# Nanobody substitutions against an NlpC/P60 domain-containing protein

The target was an NlpC/P60 domain-containing protein from Chitinophagaceae.

Target sequence: MRIVALLFLALTTACKYYNGKIPTSPAVEDSTEMVQAKAEIPADVEKQKPIPLQANTNNTTGNTINTGNTKPEQLLAFANSLIGVKYRYGSSDPVNGFDCSGFITYVFNHFSIAVPRSSIDFTHYNTHIDIKQAKPGDLILFTGTDSTIREVGHMGIINSVHNDQVEFIHSSSGKANGVTITPLNVYYLGRFVKVIRVFNF

Starting nanobody, numbered sequentially along the chain: QVQLVESGGGLVQAGGSLRLSCAASGSTSSIKIMGWYRQAPGKQRDFLAVITNGGFQYYADSVKGRFTISRDNAKNTAYLQMNSLKVEDTAVYYCAALTLRGGAKSYWGQGTQVTVSS

Predicted structure:
């Protein structure tokens, strides 16, 4: 098999999915590296019900990120100051670089806001917002690079909405290889999962 | 363009404390973030802590509560206070700095040895 092995589960961390690069160190976090590509997945789990998982930390309440007194523009100004920091799989420190959710963790923790570390754990947080109602500061969630697997594997922060054009800031392993602003183009629309609102507007 | 020199390493018994210093020189006004990392023999270099020029601190889970990073901007110096040291903390400790003007660039010191004996 060519495989392929590798197969990888590959890319199972929050950001293992895309942008064309496979980090060298296996991420243990977010073991959903696409992991699956393969595999040929035995049809082993069709009827399993999810266990109600509460990804709570000391500072989160149930499925709610609490932004407190922080304004979205303050957070976005800080996030934008990190443009150019390199992508690094499994990392959340700015000198080594960030993976997608590591960037989110670093930015939110700057304001003492607790968030999950892995992008998939954001899936059930806060309130789902229709993309047409998105505002700067909302979190935008995407699949990994295999958009046929509809689990969250990448994420960013909506940076601007202008004339119905959405742009988001994220740490990407693609051409930018780091923190960059990307328009919600056809590629990311195909991977789109949802927007969640974490700020009080 | 930025040079970093660590000091303060040495031998200490388990349970003890040690304070590392990292003096930056050169184009220090462009430094946005300073940090501490360590590398034990045969292992990858591990993140420990970073501090921004505005004082925001961020720690690896493995040292949170025991290590404290601080920074004196007037002296262009970062510090790592290490308490409750364990044998597993034995490593070469590296200072790092990140500049973002004109693209991200990281700078590293040459390291200082910390040895924790039981």

All structures and binding effects described here were computed, not measured, and should be read as predictions.

## The binder's CDR loops

The first variant carried L98E in CDR3. Binder Leu98 had no assignable contacts, because the starting design could not be placed reliably on the target. The resulting nanobody was predicted to bind more loosely than the start, which was retained. Its placement was also uncertain, so no contact explained the loss.

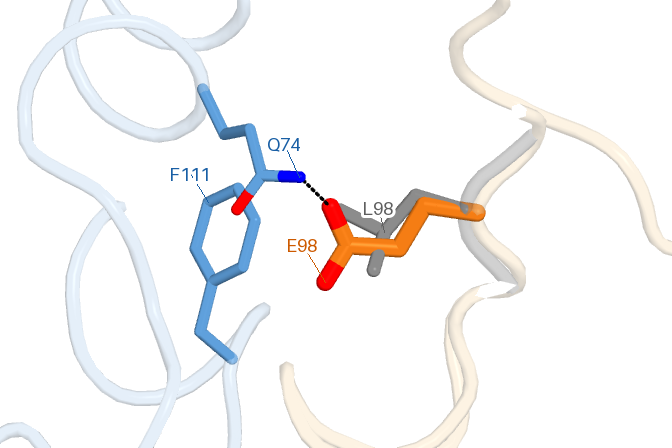
L98E with target Gln74 and Phe111, the old binder laid onto the new pose (old side chain gray, new one orange, target residues blue). The close-ups each come from a single predicted structure, whose polar contacts are dashed; the description keeps to bonds found in a majority of the models.

I33L+L98I exchanged isomeric side chains in CDR1 and CDR3, where neither original residue had a defined partner. With this pair, predicted binding got worse, and the starting design remained the best so far. No dependable binding mode emerged to show which change in branching mattered.

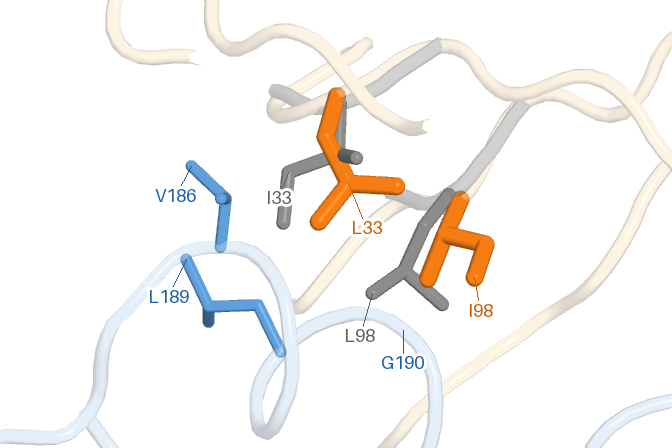
I33L+L98I with target Val186, Leu189 and Gly190, the old binder laid onto the new pose.

Y58F+L100F removed a hydroxyl in CDR2 and added an aromatic ring in CDR3, again at positions without established contacts. When the pair was introduced into the starting design, modelled binding improved, and this became the best design so far. The nanobody now adopted a defined position. Its Phe58 lay against target Ser92, Tyr106 and Asn109, and its Phe100 against target Leu82 and Val85. Both rings plausibly helped by burying nonpolar surface, although their contributions were not separated.

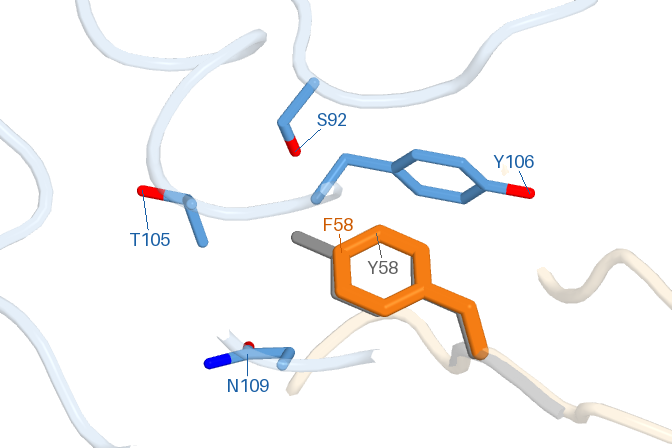
Y58F with target Ser92, Thr105, Tyr106 and Asn109.

## In and around the aromatic contacts

In F56Y+R101G, the first substitution altered binder Phe56 in CDR2, which rested on the target's helical residues Tyr106, Asn109 and His110. The second removed the side chain of CDR3 Arg101, which had no persistent target contact. The variant was expected to fall far short of the best design so far in binding and was set aside. It had no reliable placement. Glycine may have loosened CDR3 beside binder Phe100, but the pair did not isolate a cause.

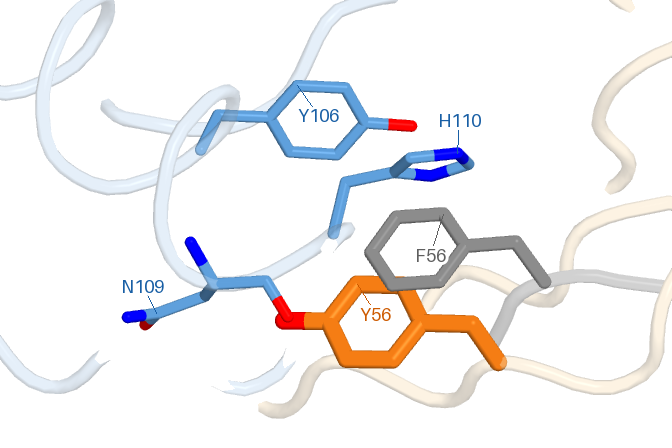
F56Y with target Tyr106, Asn109 and His110.

G54A added a methyl group to binder Gly54, a CDR2 residue that did not consistently touch the target. Of the two designs, the best so far was by a wide margin the better predicted binder, so glycine stayed. The variant lost its defined position, which direct contacts did not explain. The loop may have needed a backbone conformation that glycine adopts more easily than alanine.

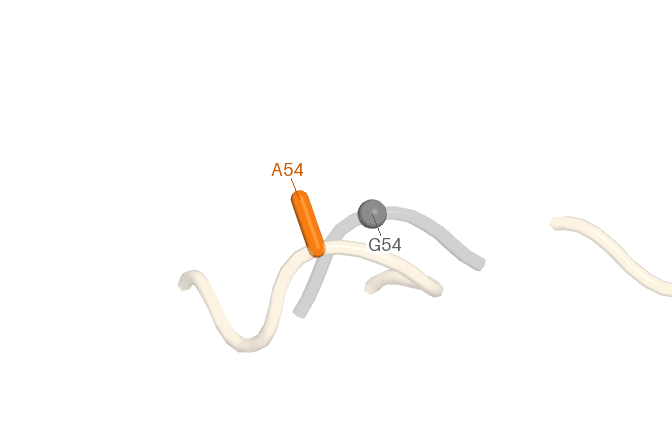
G54A, with no target residue near enough to be drawn.

S106F placed a large ring in CDR3, where binder Ser106 only grazed target Val95. The result was a much looser predicted binder than the best design so far and was discarded. No well-defined complex was obtained, perhaps because there was too little room for phenylalanine beside this target loop.

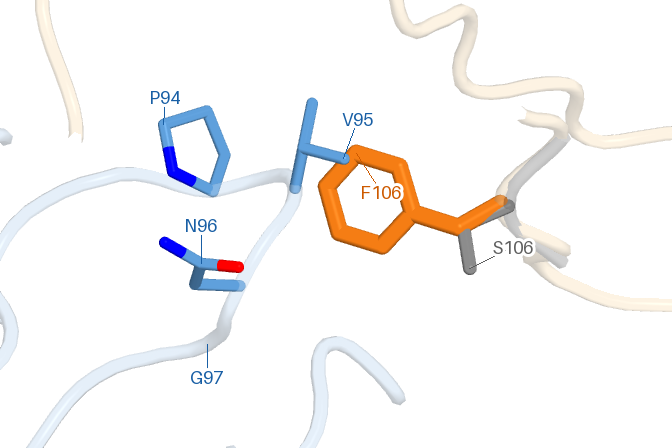
S106F laid onto the earlier design's pose, with target Pro94, Val95, Asn96 and Gly97.

L98M+F100R changed two nonpolar CDR3 contacts, binder Leu98 on target Pro94 and binder Phe100 on target Leu82 and Val85. In this case, computed binding got much worse, and neither substitution was kept. The variant could not be positioned with confidence. A charged arginine probably suited the aliphatic patch poorly, although the more flexible methionine could also have contributed.

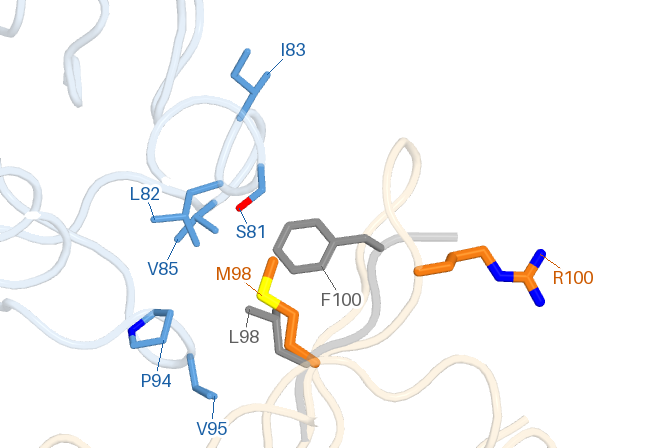
L98M+F100R laid onto the earlier design's pose, with target Leu82, Val85, Pro94 and neighbouring residues.

T52D+F56Y combined two CDR2 substitutions. Binder Thr52 had brushed target Tyr106, while binder Phe56 had contacted target Tyr106, Asn109 and His110. When both entered the best design so far, predicted binding improved greatly, and both were carried forward.

The nanobody shifted on the target, and its Asp52 lightly touched target Phe78. Binder Tyr56 kept the old ring's partners, added packing against target Phe78 and formed hydrogen bonds to the backbone of target Tyr106 and His110. Binder Phe58 also reached target Thr105. Tyrosine plausibly suited this helical surface by combining a ring with a polar anchor, but Asp52 may have helped produce the shift. The earlier loss with F56Y+R101G therefore probably reflected either R101G or a dependence of Tyr56 on Asp52.

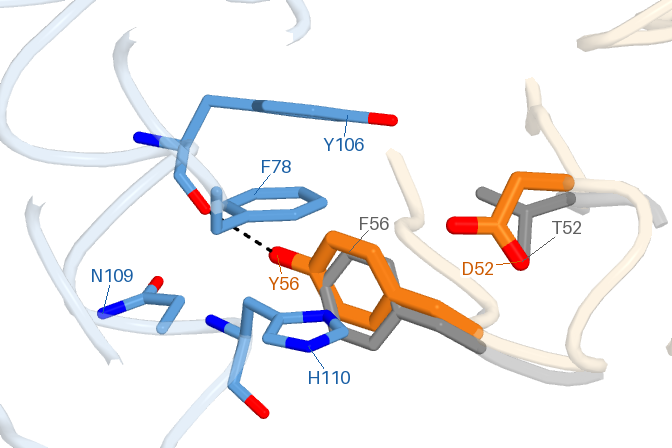
T52D+F56Y with target Phe78, Tyr106, Asn109 and His110.

Y56A+F100W shortened one aromatic side chain and enlarged another. Binder Tyr56 had engaged target Phe78, Tyr106, Asn109 and His110, and binder Phe100 had covered target Leu82 and Val85. Given these substitutions, binding was expected to fall well below that of the best design so far, which was retained. The binding mode became uncertain. Alanine could supply neither the ring nor the hydroxyl of tyrosine, a likely cost that left the effect of tryptophan unresolved.

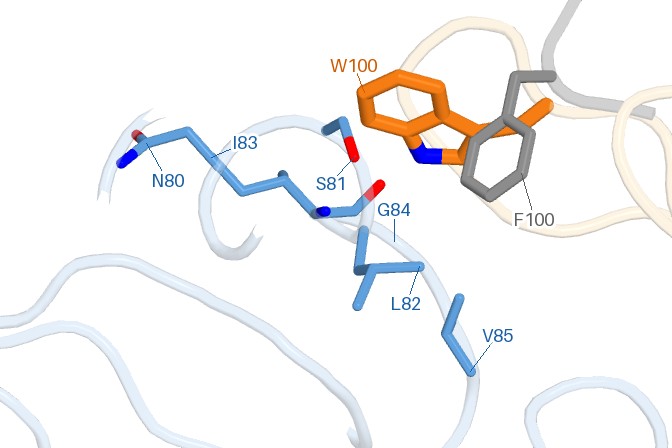
F100W laid onto the earlier design's pose, with target residues Asn80 through Val85.

## The target loop at Pro94 and Val95

I33T put a smaller, more polar residue in CDR1, where binder Ile33 had packed against target Pro94. Of the two designs, the variant was the better predicted binder, and it became the best design so far. Binder Thr33 made only glancing contact with target Pro94 and Tyr106, while binder Ser106 gained a hydrogen bond to the backbone of target Val95. The benefit may thus have been indirect, with reduced bulk in CDR1 letting CDR3 settle against the loop.

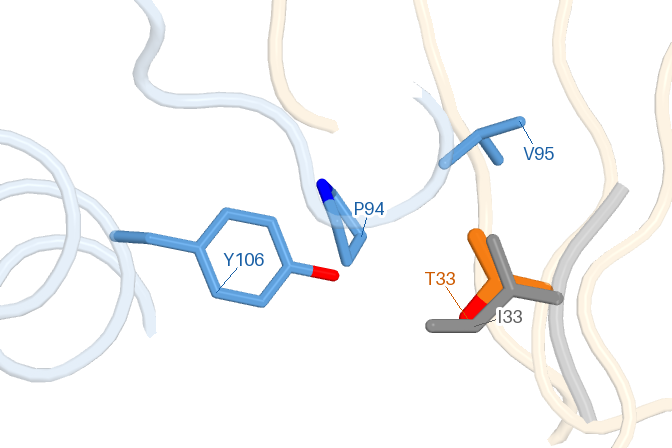
I33T with target Pro94, Val95 and Tyr106.

S106V replaced the CDR3 serine that now bonded to the backbone of target Val95. The resulting nanobody was modelled as a looser binder than the best design so far, and serine was kept. Binder Val106 packed against target Val95, but the hydrogen bond was gone. Together with S106F, this suggested that a small polar residue served here better than added hydrophobic surface.

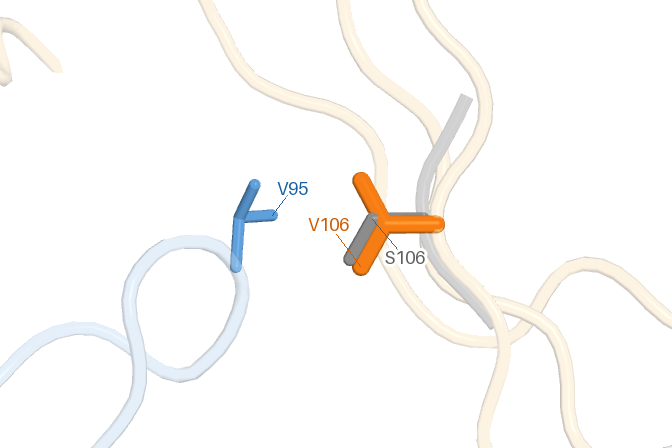
S106V with target Val95.

## The CDR2 face and its CDR3 neighbours

Y56E put a carboxylate in place of binder Tyr56, which contacted target Phe78, Tyr106, Asn109 and His110. Here, predicted binding got much worse, and the substitution was dropped. The variant had no trustworthy placement. Glutamate lacks a broad aromatic face and, when charged, cannot donate a side-chain hydrogen bond, so it probably could not take over tyrosine's roles.

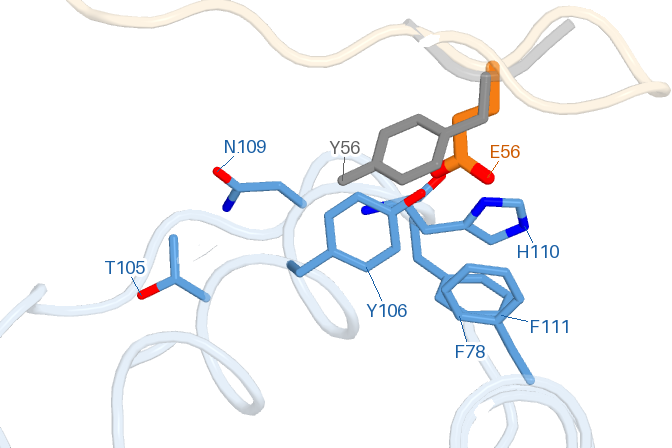
Y56E laid onto the earlier design's pose, with target Phe78, Tyr106, Asn109, His110 and neighbouring residues.

F58L exchanged a ring for a branched aliphatic chain at binder Phe58, which spanned target Ser92, Thr105, Tyr106 and Asn109. On its introduction, computed binding declined sharply, and the best design so far was unchanged. Binder Leu58 reached only target Tyr106. Binder Tyr56 also lost its packing against target Phe78 and its hydrogen bond to the backbone of target Tyr106. New packing of binder Thr33 on target Pro94 and binder Ala104 on target Val85 did not compensate. Hydrophobicity alone seemed insufficient, as the flat ring apparently both covered more surface and helped seat the nearby binder tyrosine.

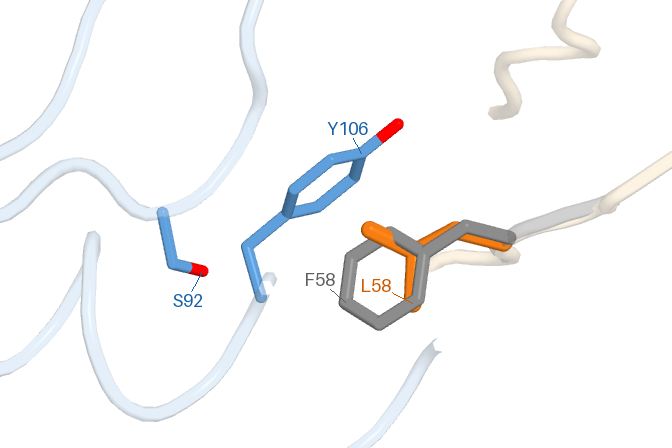
F58L with target Ser92 and Tyr106, the old binder laid onto the new pose.

F58Y+A96F restored the hydroxyl on the ring lying against target Ser92, Thr105, Tyr106 and Asn109. It also enlarged binder Ala96, at the base of CDR3, which just reached target Val95. The variant was expected to trail the best design so far in binding by a large margin and was not kept. Its position on the target was unresolved. Either the hydroxyl or the much larger residue at binder position 96 could have disturbed the fit.

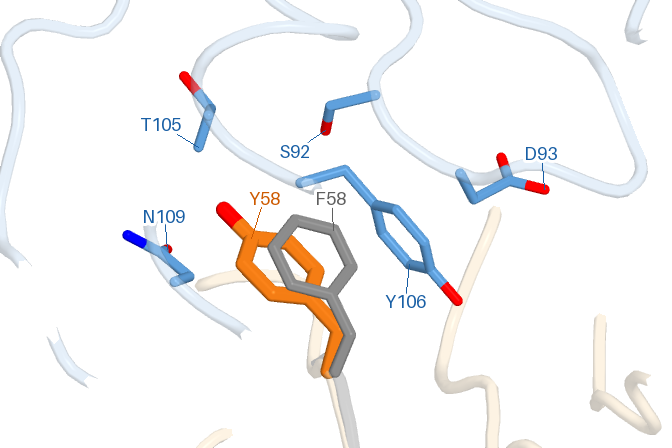
F58Y laid onto the earlier design's pose, with target Ser92, Asp93, Thr105, Tyr106 and Asn109.

Y56R introduced a positive charge where binder Tyr56 packed against the helical surface and bonded to the backbone of target Tyr106 and His110. Between this variant and the best design so far, the latter was much the stronger predicted binder and was retained. No reliable complex emerged. Arginine can donate hydrogen bonds, so this loss, alongside Y56E, suggested that the site favored a rigid, neutral ring over a flexible chain of either charge.

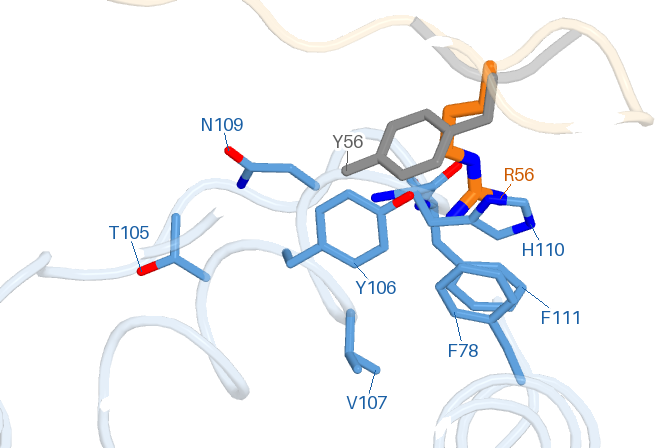
Y56R laid onto the earlier design's pose, with target Phe78, Tyr106, Asn109, His110 and neighbouring residues.

V50H replaced binder Val50, a CDR2 residue resting against target Pro94. The resulting nanobody was predicted to bind far more loosely than the best design so far, so valine stayed. The variant lacked a settled binding mode. A larger, polar imidazole probably fitted poorly where a compact aliphatic group had met the proline ring.

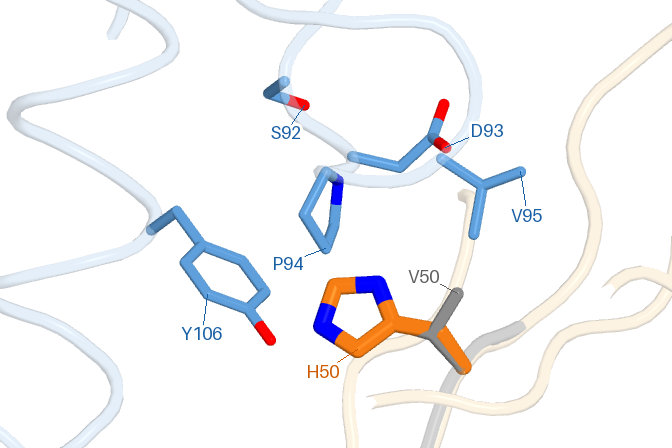
V50H laid onto the earlier design's pose, with target Ser92, Asp93, Pro94, Val95 and Tyr106.

Y56P+F58I removed two CDR2 rings that together covered target Phe78, Ser92, Thr105, Tyr106, Asn109 and His110. With these substitutions, modelled binding got much worse, and the variant was rejected. No new contacts could be assigned reliably. Loss of aromatic packing was a likely cause, and proline may also have distorted the backbone, but the effects could not be apportioned.

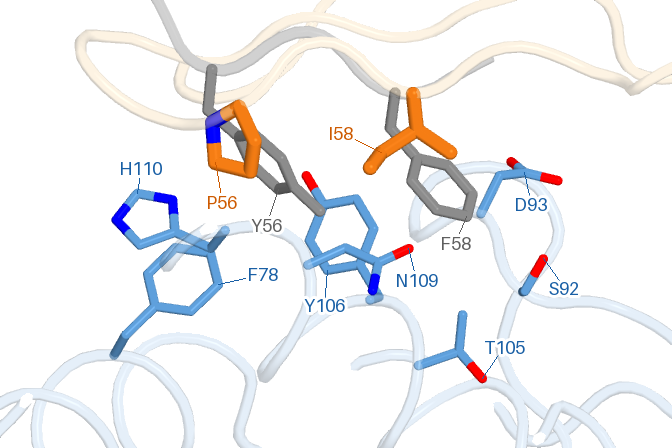
Y56P+F58I laid onto the earlier design's pose, with target Phe78, Ser92, Asp93, Thr105, Tyr106, Asn109 and His110.

F58Y+F100R made two contacts more polar. Binder Phe58 had touched target Ser92, Thr105, Tyr106 and Asn109, and binder Phe100 had touched target Leu82 and Val85. When the pair was introduced into the best design so far, predicted binding declined steeply, and neither was adopted. Binder Tyr58 packed only against target Tyr106. Binder Arg100 formed hydrogen bonds to the backbone of target Ser81 and Ile83, while binder Ser106 lost its bond to target Val95. The new polar contacts apparently did not repay what was lost, though neither substitution was tested alone.

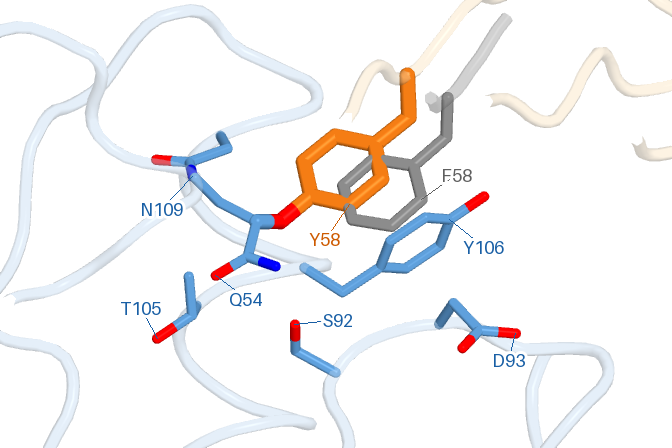
F58Y with target Gln54, Ser92, Asp93, Thr105, Tyr106 and Asn109.

## The whole interface

The best design overall carried I33T+T52D+F56Y+Y58F+L100F. It was predicted to bind far better than the start, with a confidently modelled interface.

Final sequence: QVQLVESGGGLVQAGGSLRLSCAASGSTSSIKTMGWYRQAPGKQRDFLAVIDNGGYQFYADSVKGRFTISRDNAKNTAYLQMNSLKVEDTAVYYCAALTFRGGAKSYWGQGTQVTVSS

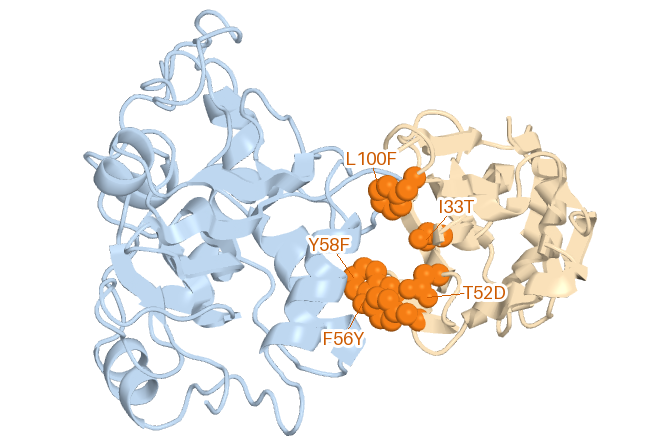
The final complex, with the target pale blue, the binder pale orange and the side chains that differ from the start shown as orange spheres.

The predictions favored an interface built on three aromatic binder residues. Tyr56 supplied packing and hydrogen bonds to the backbone at the target's helical surface around Tyr106 and His110. Phe58 bridged target Ser92 and the helix bearing Thr105, Tyr106 and Asn109, and Phe100 covered target Leu82 and Val85. Binder Asp52 arrived with Tyr56, and its own contribution remained unknown.

Along the target's loops, the favored design had aliphatic Val50 and Leu98 against target Pro94, a small Thr33 nearby, and Ser106 bonded to the backbone of target Val95. Several binder residues that were never varied completed the surface. Framework Tyr37 formed a hydrogen bond to target Asp93 and packed against it and target Val95 and Asn96. Framework Phe47 and Trp108 met target Asp93 and Val95, respectively, and CDR3 Ala104 met target Gly84.

The predictions disfavored charged residues at binder position 56, leucine at 58, histidine at 50, alanine at 54 and larger hydrophobic residues at 106. Arginine at 100, glycine at 101, tyrosine at 58 and phenylalanine at 96 also accompanied large predicted losses, but only in paired substitutions, so the case against each was less certain.